# Side-chain changes in a minibinder against a Listeriaceae DUF960 protein

The starting design was a 93-residue minibinder of helices and strands, modelled with its first helix lying across the target, a DUF960 domain-containing protein from Listeriaceae.

Target sequence: MAKSKLFCHGKRRESHKMPPKYRTRAIDAEIPFEIQDILWQLFTILKQSQKPIDYLHVFELSIEPETQRQTIYHRQEVPAYKKTVHATLTTTKPIHHTIWIIEEADYLMMLFPSDY

Starting binder sequence: MRLSYRVRRNRGMSDDRAKAFLYKDMNQLLRILEEEFGPDSPETRELERVMRANNPSVRELIDALRRAFEDVGASGRVRYRRGNYILEIEVTR

Here is the predicted structure of the unmutated complex.
Amino acid sequence: MAKSKLFCHGKRRESHKMPPKYRTRAIDAEIPFEIQDILWQLFTILKQSQKPIDYLHVFELSIEPETQRQTIYHRQEVPAYKKTVHATLTTTKPIHHTIWIIEEADYLMMLFPSDY
Amino acid sequence: MRLSYRVRRNRGMSDDRAKAFLYKDMNQLLRILEEEFGPDSPETRELERVMRANNPSVRELIDALRRAFEDVGASGRVRYRRGNYILEIEVTR
Repeated sequence: MAKSKLFCHGKRRESHKMPPKYRTRAIDAEIPFEIQDILWQLFTILKQSQKPIDYLHVFELSIEPETQRQTIYHRQEVPAYKKTVHATLTTTKPIHHTIWIIEEADYLMMLFPSDY
Repeated sequence: MRLSYRVRRNRGMSDDRAKAFLYKDMNQLLRILEEEFGPDSPETRELERVMRANNPSVRELIDALRRAFEDVGASGRVRYRRGNYILEIEVTR
């Protein structure tokens, strides 16, 4: 059973607010883990601070010209939310991409729009 | 050849929402083109390139799909209705 797999680790009972997180093979191949982690953090902060949230979250990644920092523009439509953050990456170079996180009934998926 | 298309969305629908519907359908259409003309055909590769570009507009996506159909001379009519938008493509010989 899917619940028994999550339950096998015990401590996760207190953190079972989050469905399982997945990513497409394209995300796994093209997006550094450091950046993936930041996107998940941004999503999680919003999910914990607000209910309900939209099923579709858009992340536009760009490079700040002057500082070469990773700019991430996170938005959802309903309820309206948008926020821009500038992250200083420690192990990776900043990138240009558009990435989605989509909440399905029993899981979350990080994907490129073309994966959908 | 006759080609017509129409993209229509309800008041209040964002581009992001329209893209979600469109990408889901366009991946199905891409598979059809790959089966008919091969994954390496110029039209199939160009459509995939546009779909994978960083943040293409709804119009850019539809234009790329239309070009792929026109360039291969496909016949028939592709018509989708999904959620708050309608995509209609009619290609005839």

At the beginning of that helix, the binder's Asp16 formed a salt bridge with target Arg75, and its Arg17 paired with target Asp54 and Glu77. Binder Lys19 and Ala20 lay against target Trp100. Further along, binder Tyr23, Lys24 and Asn27 met the target's C-terminal stretch, Pro113 to Tyr116. From a separate loop, binder Asn54 hydrogen-bonded to target Thr98.

Every structure and binding effect described here was computed, and none was measured. Each variant was made from the baseline, the best design at that point, and compared with it.

## 1. Y23L

Y23L made predicted binding far weaker, and the baseline stood. The binder's Tyr23, on helix 1, had rested against target Pro113 and Ser114. With leucine, the binder could not be placed reliably, so there were no new contacts to interpret. Aromatic rings stack well on proline, and the shorter, branched leucine probably could not supply that flat surface.

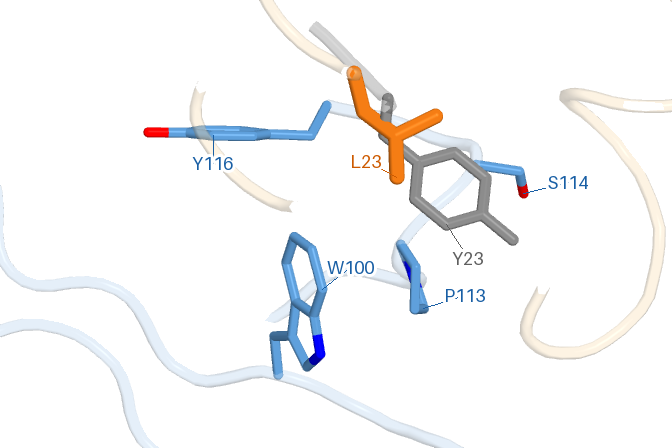
Y23L, with the old side chain in gray, the new one in orange, and target Trp100, Pro113, Ser114 and Tyr116 in blue. Here and below, any dashes link polar atoms that lie close in one sampled model; the text goes by what most predictions agree on, which may be fewer bonds.

## 2. R66K

Set against the baseline, the R66K variant was predicted to bind about the same, and it was not kept. Neither arginine nor lysine made a lasting contact with the target from this helix 3 position. The swap also preserved the positive charge, so the target presumably saw little difference.

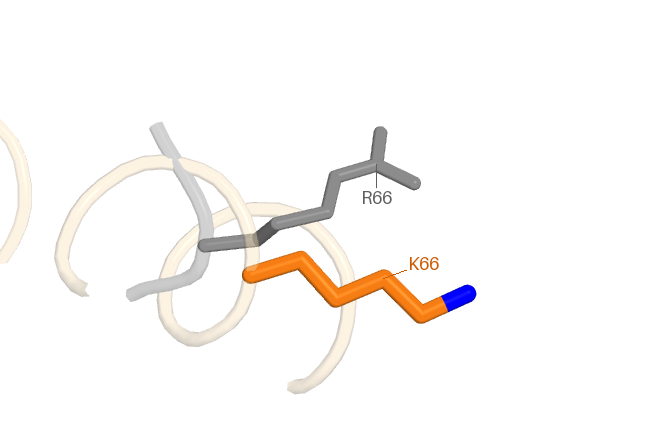
R66K, with no target residue close enough to be drawn.

## 3. D25F

Modelled binding after D25F was better than that of the baseline, and this variant became the new baseline. Although position 25 lay on helix 1, neither side chain steadily touched the target. The contact gained was elsewhere, between binder Ala20 and target Tyr116. Replacing a carboxylate with a hydrophobic ring may have altered the binder's own packing and settled the helix against the target.

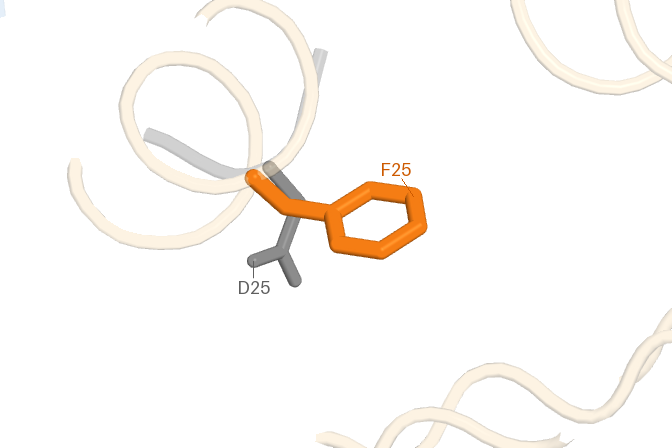
The D25F site, with no target residue near enough to show.

## 4. A53S

A53S made essentially no difference to computed binding, so the baseline kept its alanine. This loop position adjoined binder Asn54, which did reach the target, but neither alanine nor serine held a contact of its own. The added hydroxyl apparently found no partner across the interface.

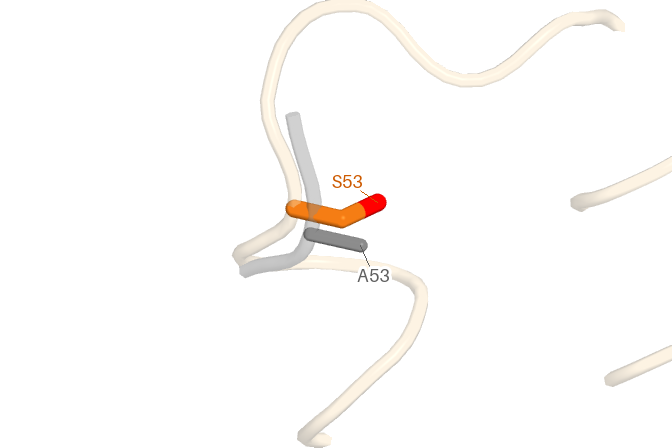
Close-up of A53S, without any target residue in drawing range.

## 5. D16E

The D16E variant was predicted to bind far more weakly than the baseline and was dropped. Binder Asp16 had packed against target Val58 while pairing with Arg75. Glutamate kept the salt bridge, but lost the Val58 contact and brought its negative charge close to target Glu60. One extra methylene seems to have been enough to introduce repulsion, so length mattered here as well as charge.

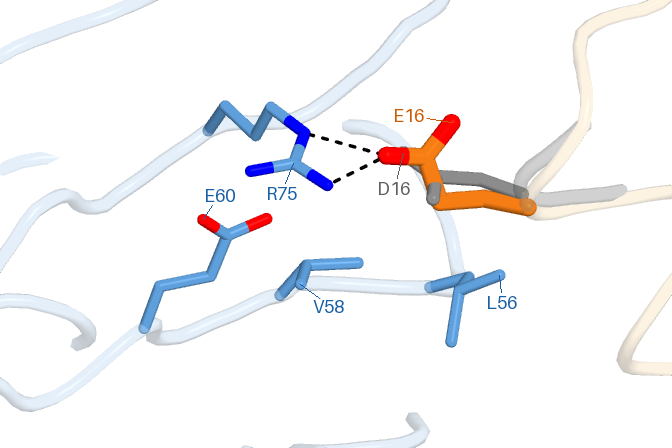
D16E among target Leu56, Val58, Glu60 and Arg75.

## 6. M51Y

After M51Y, expected binding was worse than the baseline's, and methionine stayed. Binder Met51, on helix 2, had only grazed target Ser114, whereas tyrosine pressed against that residue and hydrogen-bonded to its backbone. Meanwhile, binder Asn27 lost its own bond to the Ser114 backbone, and binder Ala20 lost touch with target Tyr116. The bulky ring probably made its contacts at the expense of helix 1.

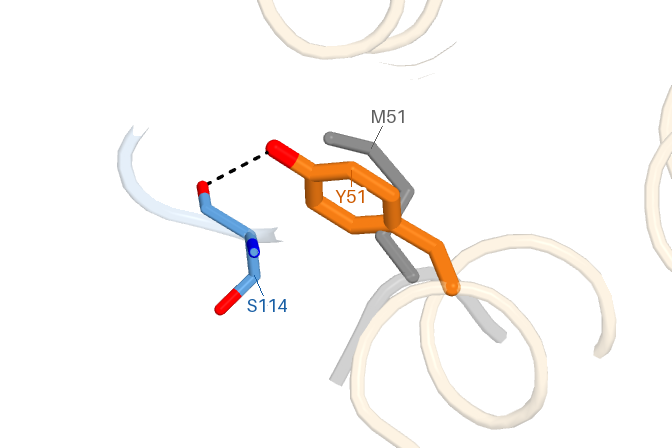
M51Y beside target Ser114.

## 7. K24E

K24E made modelled binding much weaker and was not carried forward. Both lysine and glutamate lay against target Tyr116 from helix 1. Binder Ala20 lost its contact with that tyrosine, while binder Arg82 gained a salt bridge to target Glu104. The charge reversal was the likely problem: Tyr116 ends the target chain and follows Asp115, an acidic setting for another carboxylate.

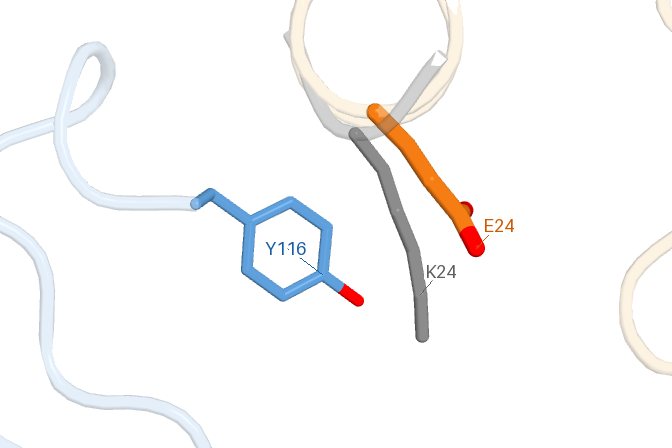
K24E next to target Tyr116.

## 8. M51T

Compared with the baseline, the M51T variant bound more weakly in the prediction, and it was set aside. Threonine brushed target Ser114 as lightly as methionine had, so the contacts did not explain the loss. With tyrosine also faring worse, one possibility is that flexible, helix-friendly methionine fitted this part of helix 2 better than a ring or a β-branched side chain.

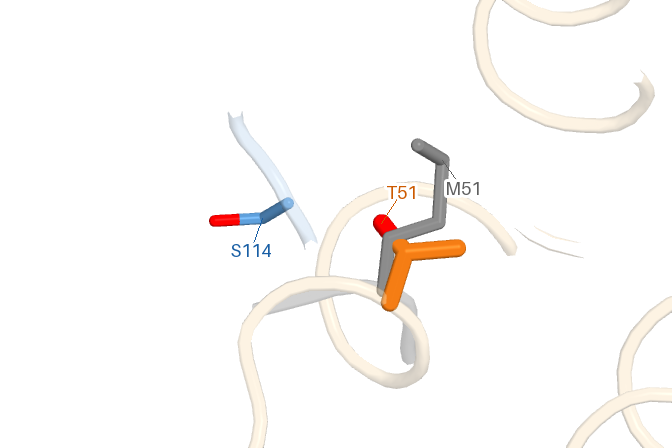
M51T, shown with target Ser114.

## 9. A20V

Predicted binding after A20V was better than that of the baseline, and the change joined D25F in a new baseline. Binder Ala20, in the middle of the helix 1 contact face, had touched target Trp100 and Tyr116. Valine kept both and also reached target Leu56. Its extra methyl groups appear to have filled spare room in this hydrophobic patch.

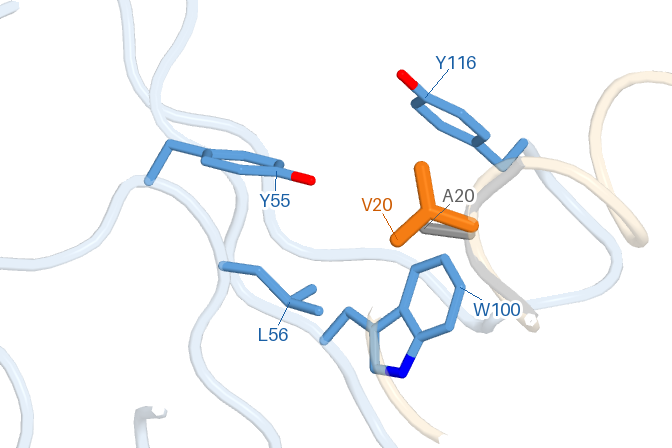
A20V among target Tyr55, Leu56, Trp100 and Tyr116.

## 10. D71A

D71A left computed binding about where it was, and the baseline was unchanged. Neither the aspartate nor the alanine on helix 3 engaged the target in any sustained way, which suggests that this charge contributed little to the interaction.

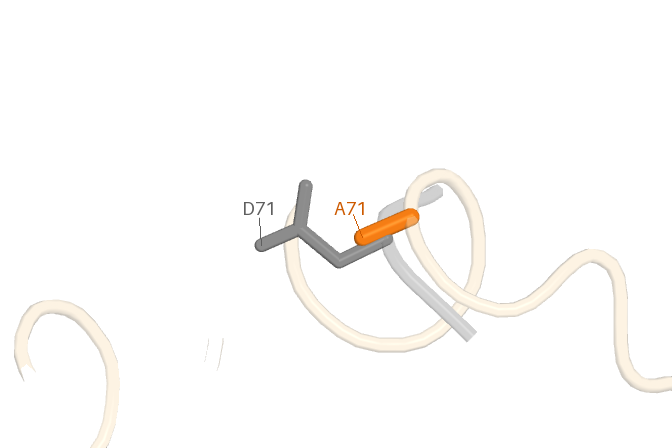
D71A, with no target residue lying close enough to appear.

## 11. R17Q

The R17Q variant was modelled as binding more weakly than the baseline, so arginine was retained. On helix 1, Arg17 had formed salt bridges with target Asp54 and Glu77 and lain against Tyr55 and Glu77. Glutamine still leaned on Tyr55 and hydrogen-bonded to it and to Glu77, but both salt bridges were gone. A neutral amide seemed only a partial substitute for a positive charge at this acidic site.

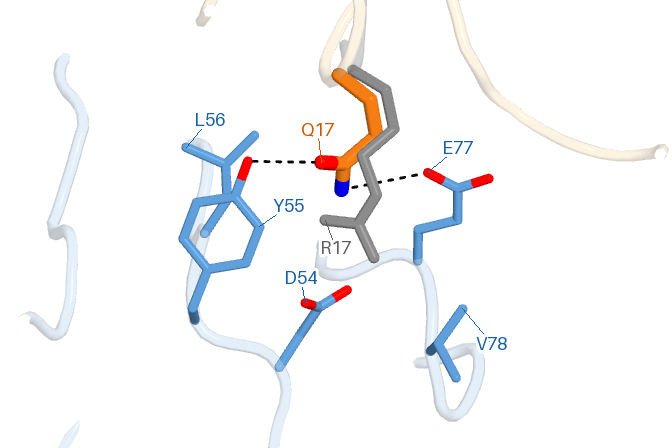
R17Q with target Asp54, Tyr55, Leu56, Glu77 and Val78.

## 12. Y23D

With Y23D, predicted binding was far worse than the baseline's, and the change was discarded. In the baseline, binder Tyr23 now touched target Trp100 as well as Pro113 and Ser114. The aspartate variant, like the leucine one, gave no dependable binding arrangement. A short, charged side chain would cover little of this largely nonpolar surface and would be costly to bury there.

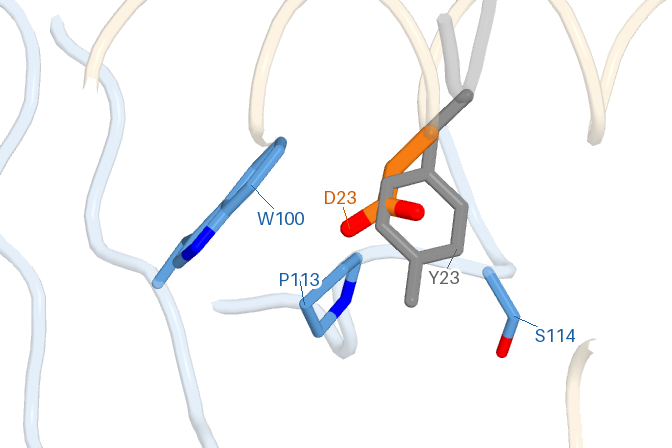
Y23D, with the variant superimposed on the earlier design's pose, beside target Trp100, Pro113 and Ser114.

## 13. N27I

N27I made expected binding far weaker, and asparagine stayed. From helix 1, Asn27 had hydrogen-bonded to the backbone of target Ser114. Isoleucine, whose side chain cannot form such a bond, rested on target Tyr116 instead. The hydrophobic contact apparently could not replace a directional bond that helped position the helix.

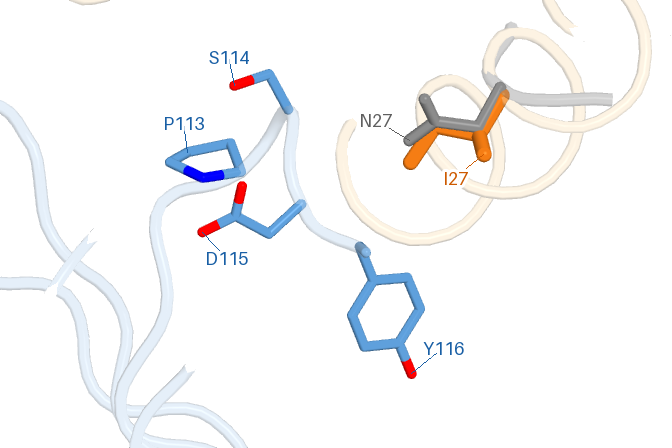
N27I alongside target Pro113, Ser114, Asp115 and Tyr116.

## 14. Y5F

Against the baseline, the Y5F variant was predicted to bind far more tightly, making Y5F/A20V/D25F the new baseline. Position 5, on strand 1, had no persistent target contact with either ring, but binder Tyr85 on strand 3 now packed against target Tyr55. Removing the hydroxyl may have improved the binder's internal packing and shifted its sheet toward the target, though the contacts alone did not account for so large a gain.

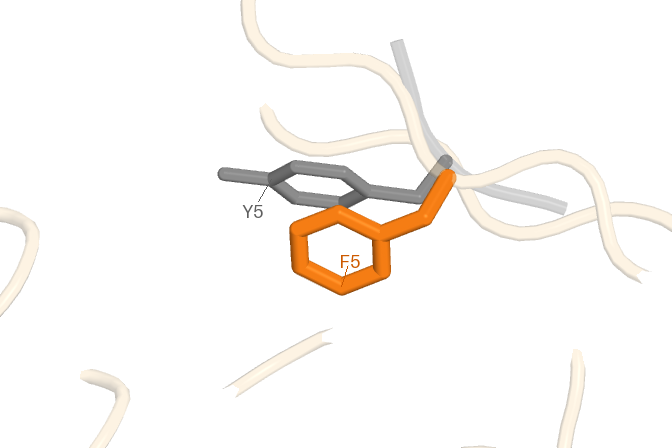
Close-up of Y5F, with no target residue near enough to include.

## 15. L29M

Computed binding after L29M was worse than that of the baseline, which kept its leucine. Neither side chain at this helix 1 position was in steady contact with the target, so the interface offered no explanation. An effect on how the helix packed within the binder is possible.

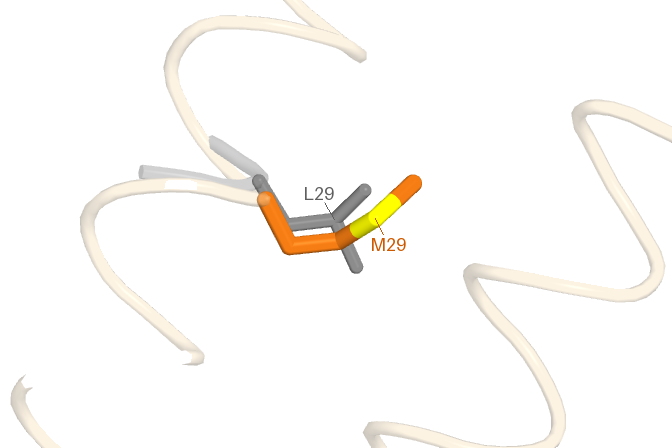
The L29M site, too far from the target for any of its residues to be drawn.

## 16. Y23W

Y23W made predicted binding weaker and was not adopted. Tryptophan kept the tyrosine's contacts with target Pro113 and Ser114 but not the one with Trp100. In the binder's loop, Asn54 lost a hydrogen bond to target Thr98, while Asn55 came to rest against that threonine. The penalty was milder than with leucine or aspartate, consistent with a site that prefers an aromatic ring and accommodates tyrosine better than the larger indole.

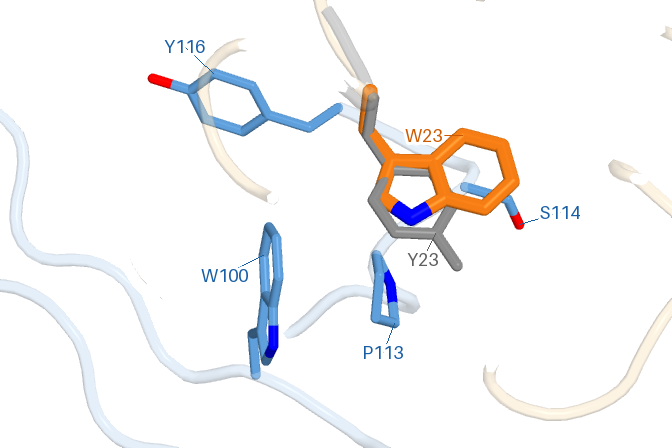
Y23W with target Trp100, Pro113, Ser114 and Tyr116.

## 17. N27H

The N27H variant was expected to bind far more weakly than the baseline and was dropped. Binder Asn27 by now touched target Tyr116 besides bonding to the Ser114 backbone. Histidine preserved that bond but packed against Ser114 instead of Tyr116. Along the helix, binder Arg17 lost its packing against target Tyr55, and binder Tyr23 lost target Trp100. Taken with N27I, this suggested that the position needed both a hydrogen bond and a side chain compact enough to leave the helix seated.

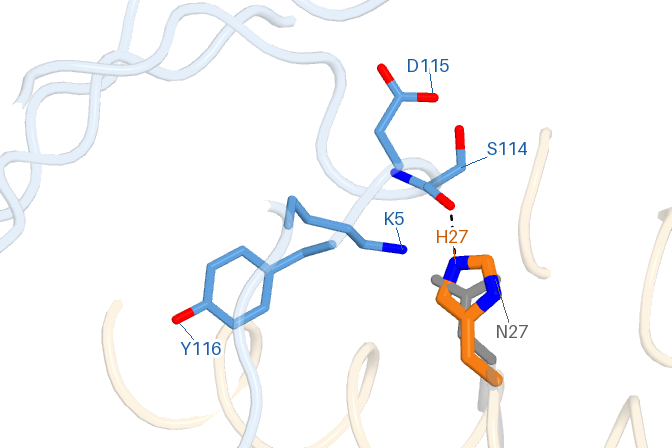
N27H near target Lys5, Ser114, Asp115 and Tyr116.

## 18. Y85I

Modelled binding after Y85I was far worse than that of the baseline, and tyrosine remained. Binder Tyr85 had reached from strand 3 to target Tyr55, whereas isoleucine held no contact with the target. Binder Arg82 also lost its hydrogen bond to the backbone of target Glu103. The ring's reach probably helped hold this part of the sheet against the target.

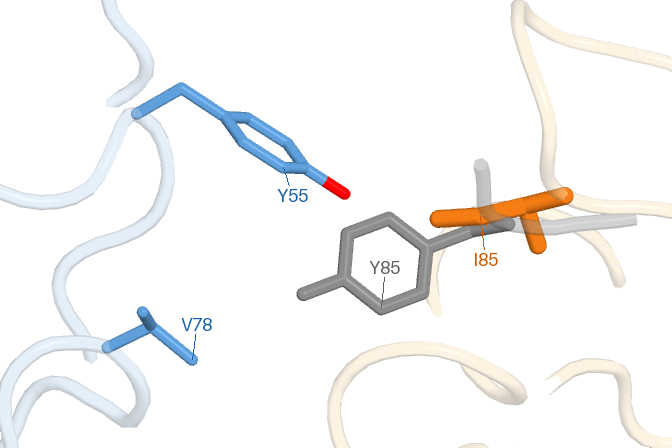
Y85I beside target Tyr55 and Val78.

## The final design

The best design was Y5F/A20V/D25F, predicted to bind far better than the starting design, with a confidently modelled interface. Of its changed residues, only Val20 steadily touched the target.

Final binder sequence: MRLSFRVRRNRGMSDDRAKVFLYKFMNQLLRILEEEFGPDSPETRELERVMRANNPSVRELIDALRRAFEDVGASGRVRYRRGNYILEIEVTR

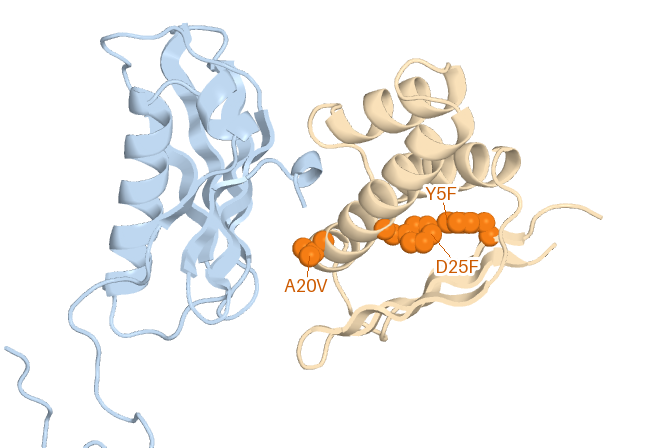
The whole final complex, with the target in pale blue, the binder in pale orange and the side chains changed by Y5F/A20V/D25F as orange spheres.

## What this target wants from a binder

The predictions favored a helix with charged residues at one end and close nonpolar packing in the middle. At binder position 16, a short aspartate paired with target Arg75 without crowding Glu60, and at 17, arginine matched target Asp54 and Glu77. Valine was preferred to alanine at position 20, against target Leu56, Trp100 and Tyr116. Tyrosine did best of the residues tried at 23, over target Trp100, Pro113 and Ser114. Near the target's C terminus, the models favored lysine over glutamate at 24, and a compact asparagine at 27 bonded to the Ser114 backbone.

Outside that helix, they favored methionine at 51 by target Ser114 and tyrosine at 85 against target Tyr55. Binder Ser14, Lys19, Asn54 and Arg82 also contacted the target in the final model, though none was varied. Phenylalanines at 5 and 25 and leucine at 29 were preferred without steady target contact, presumably through their effect on the binder's fold.

The changes to avoid, by these predictions, were lengthening the acid at 16, neutralizing 17, making 24 acidic, giving up the ring at 23 or 85, and adding bulk at 23, 27 or 51. A new contact was no guarantee of better predicted binding when it displaced ones already in place.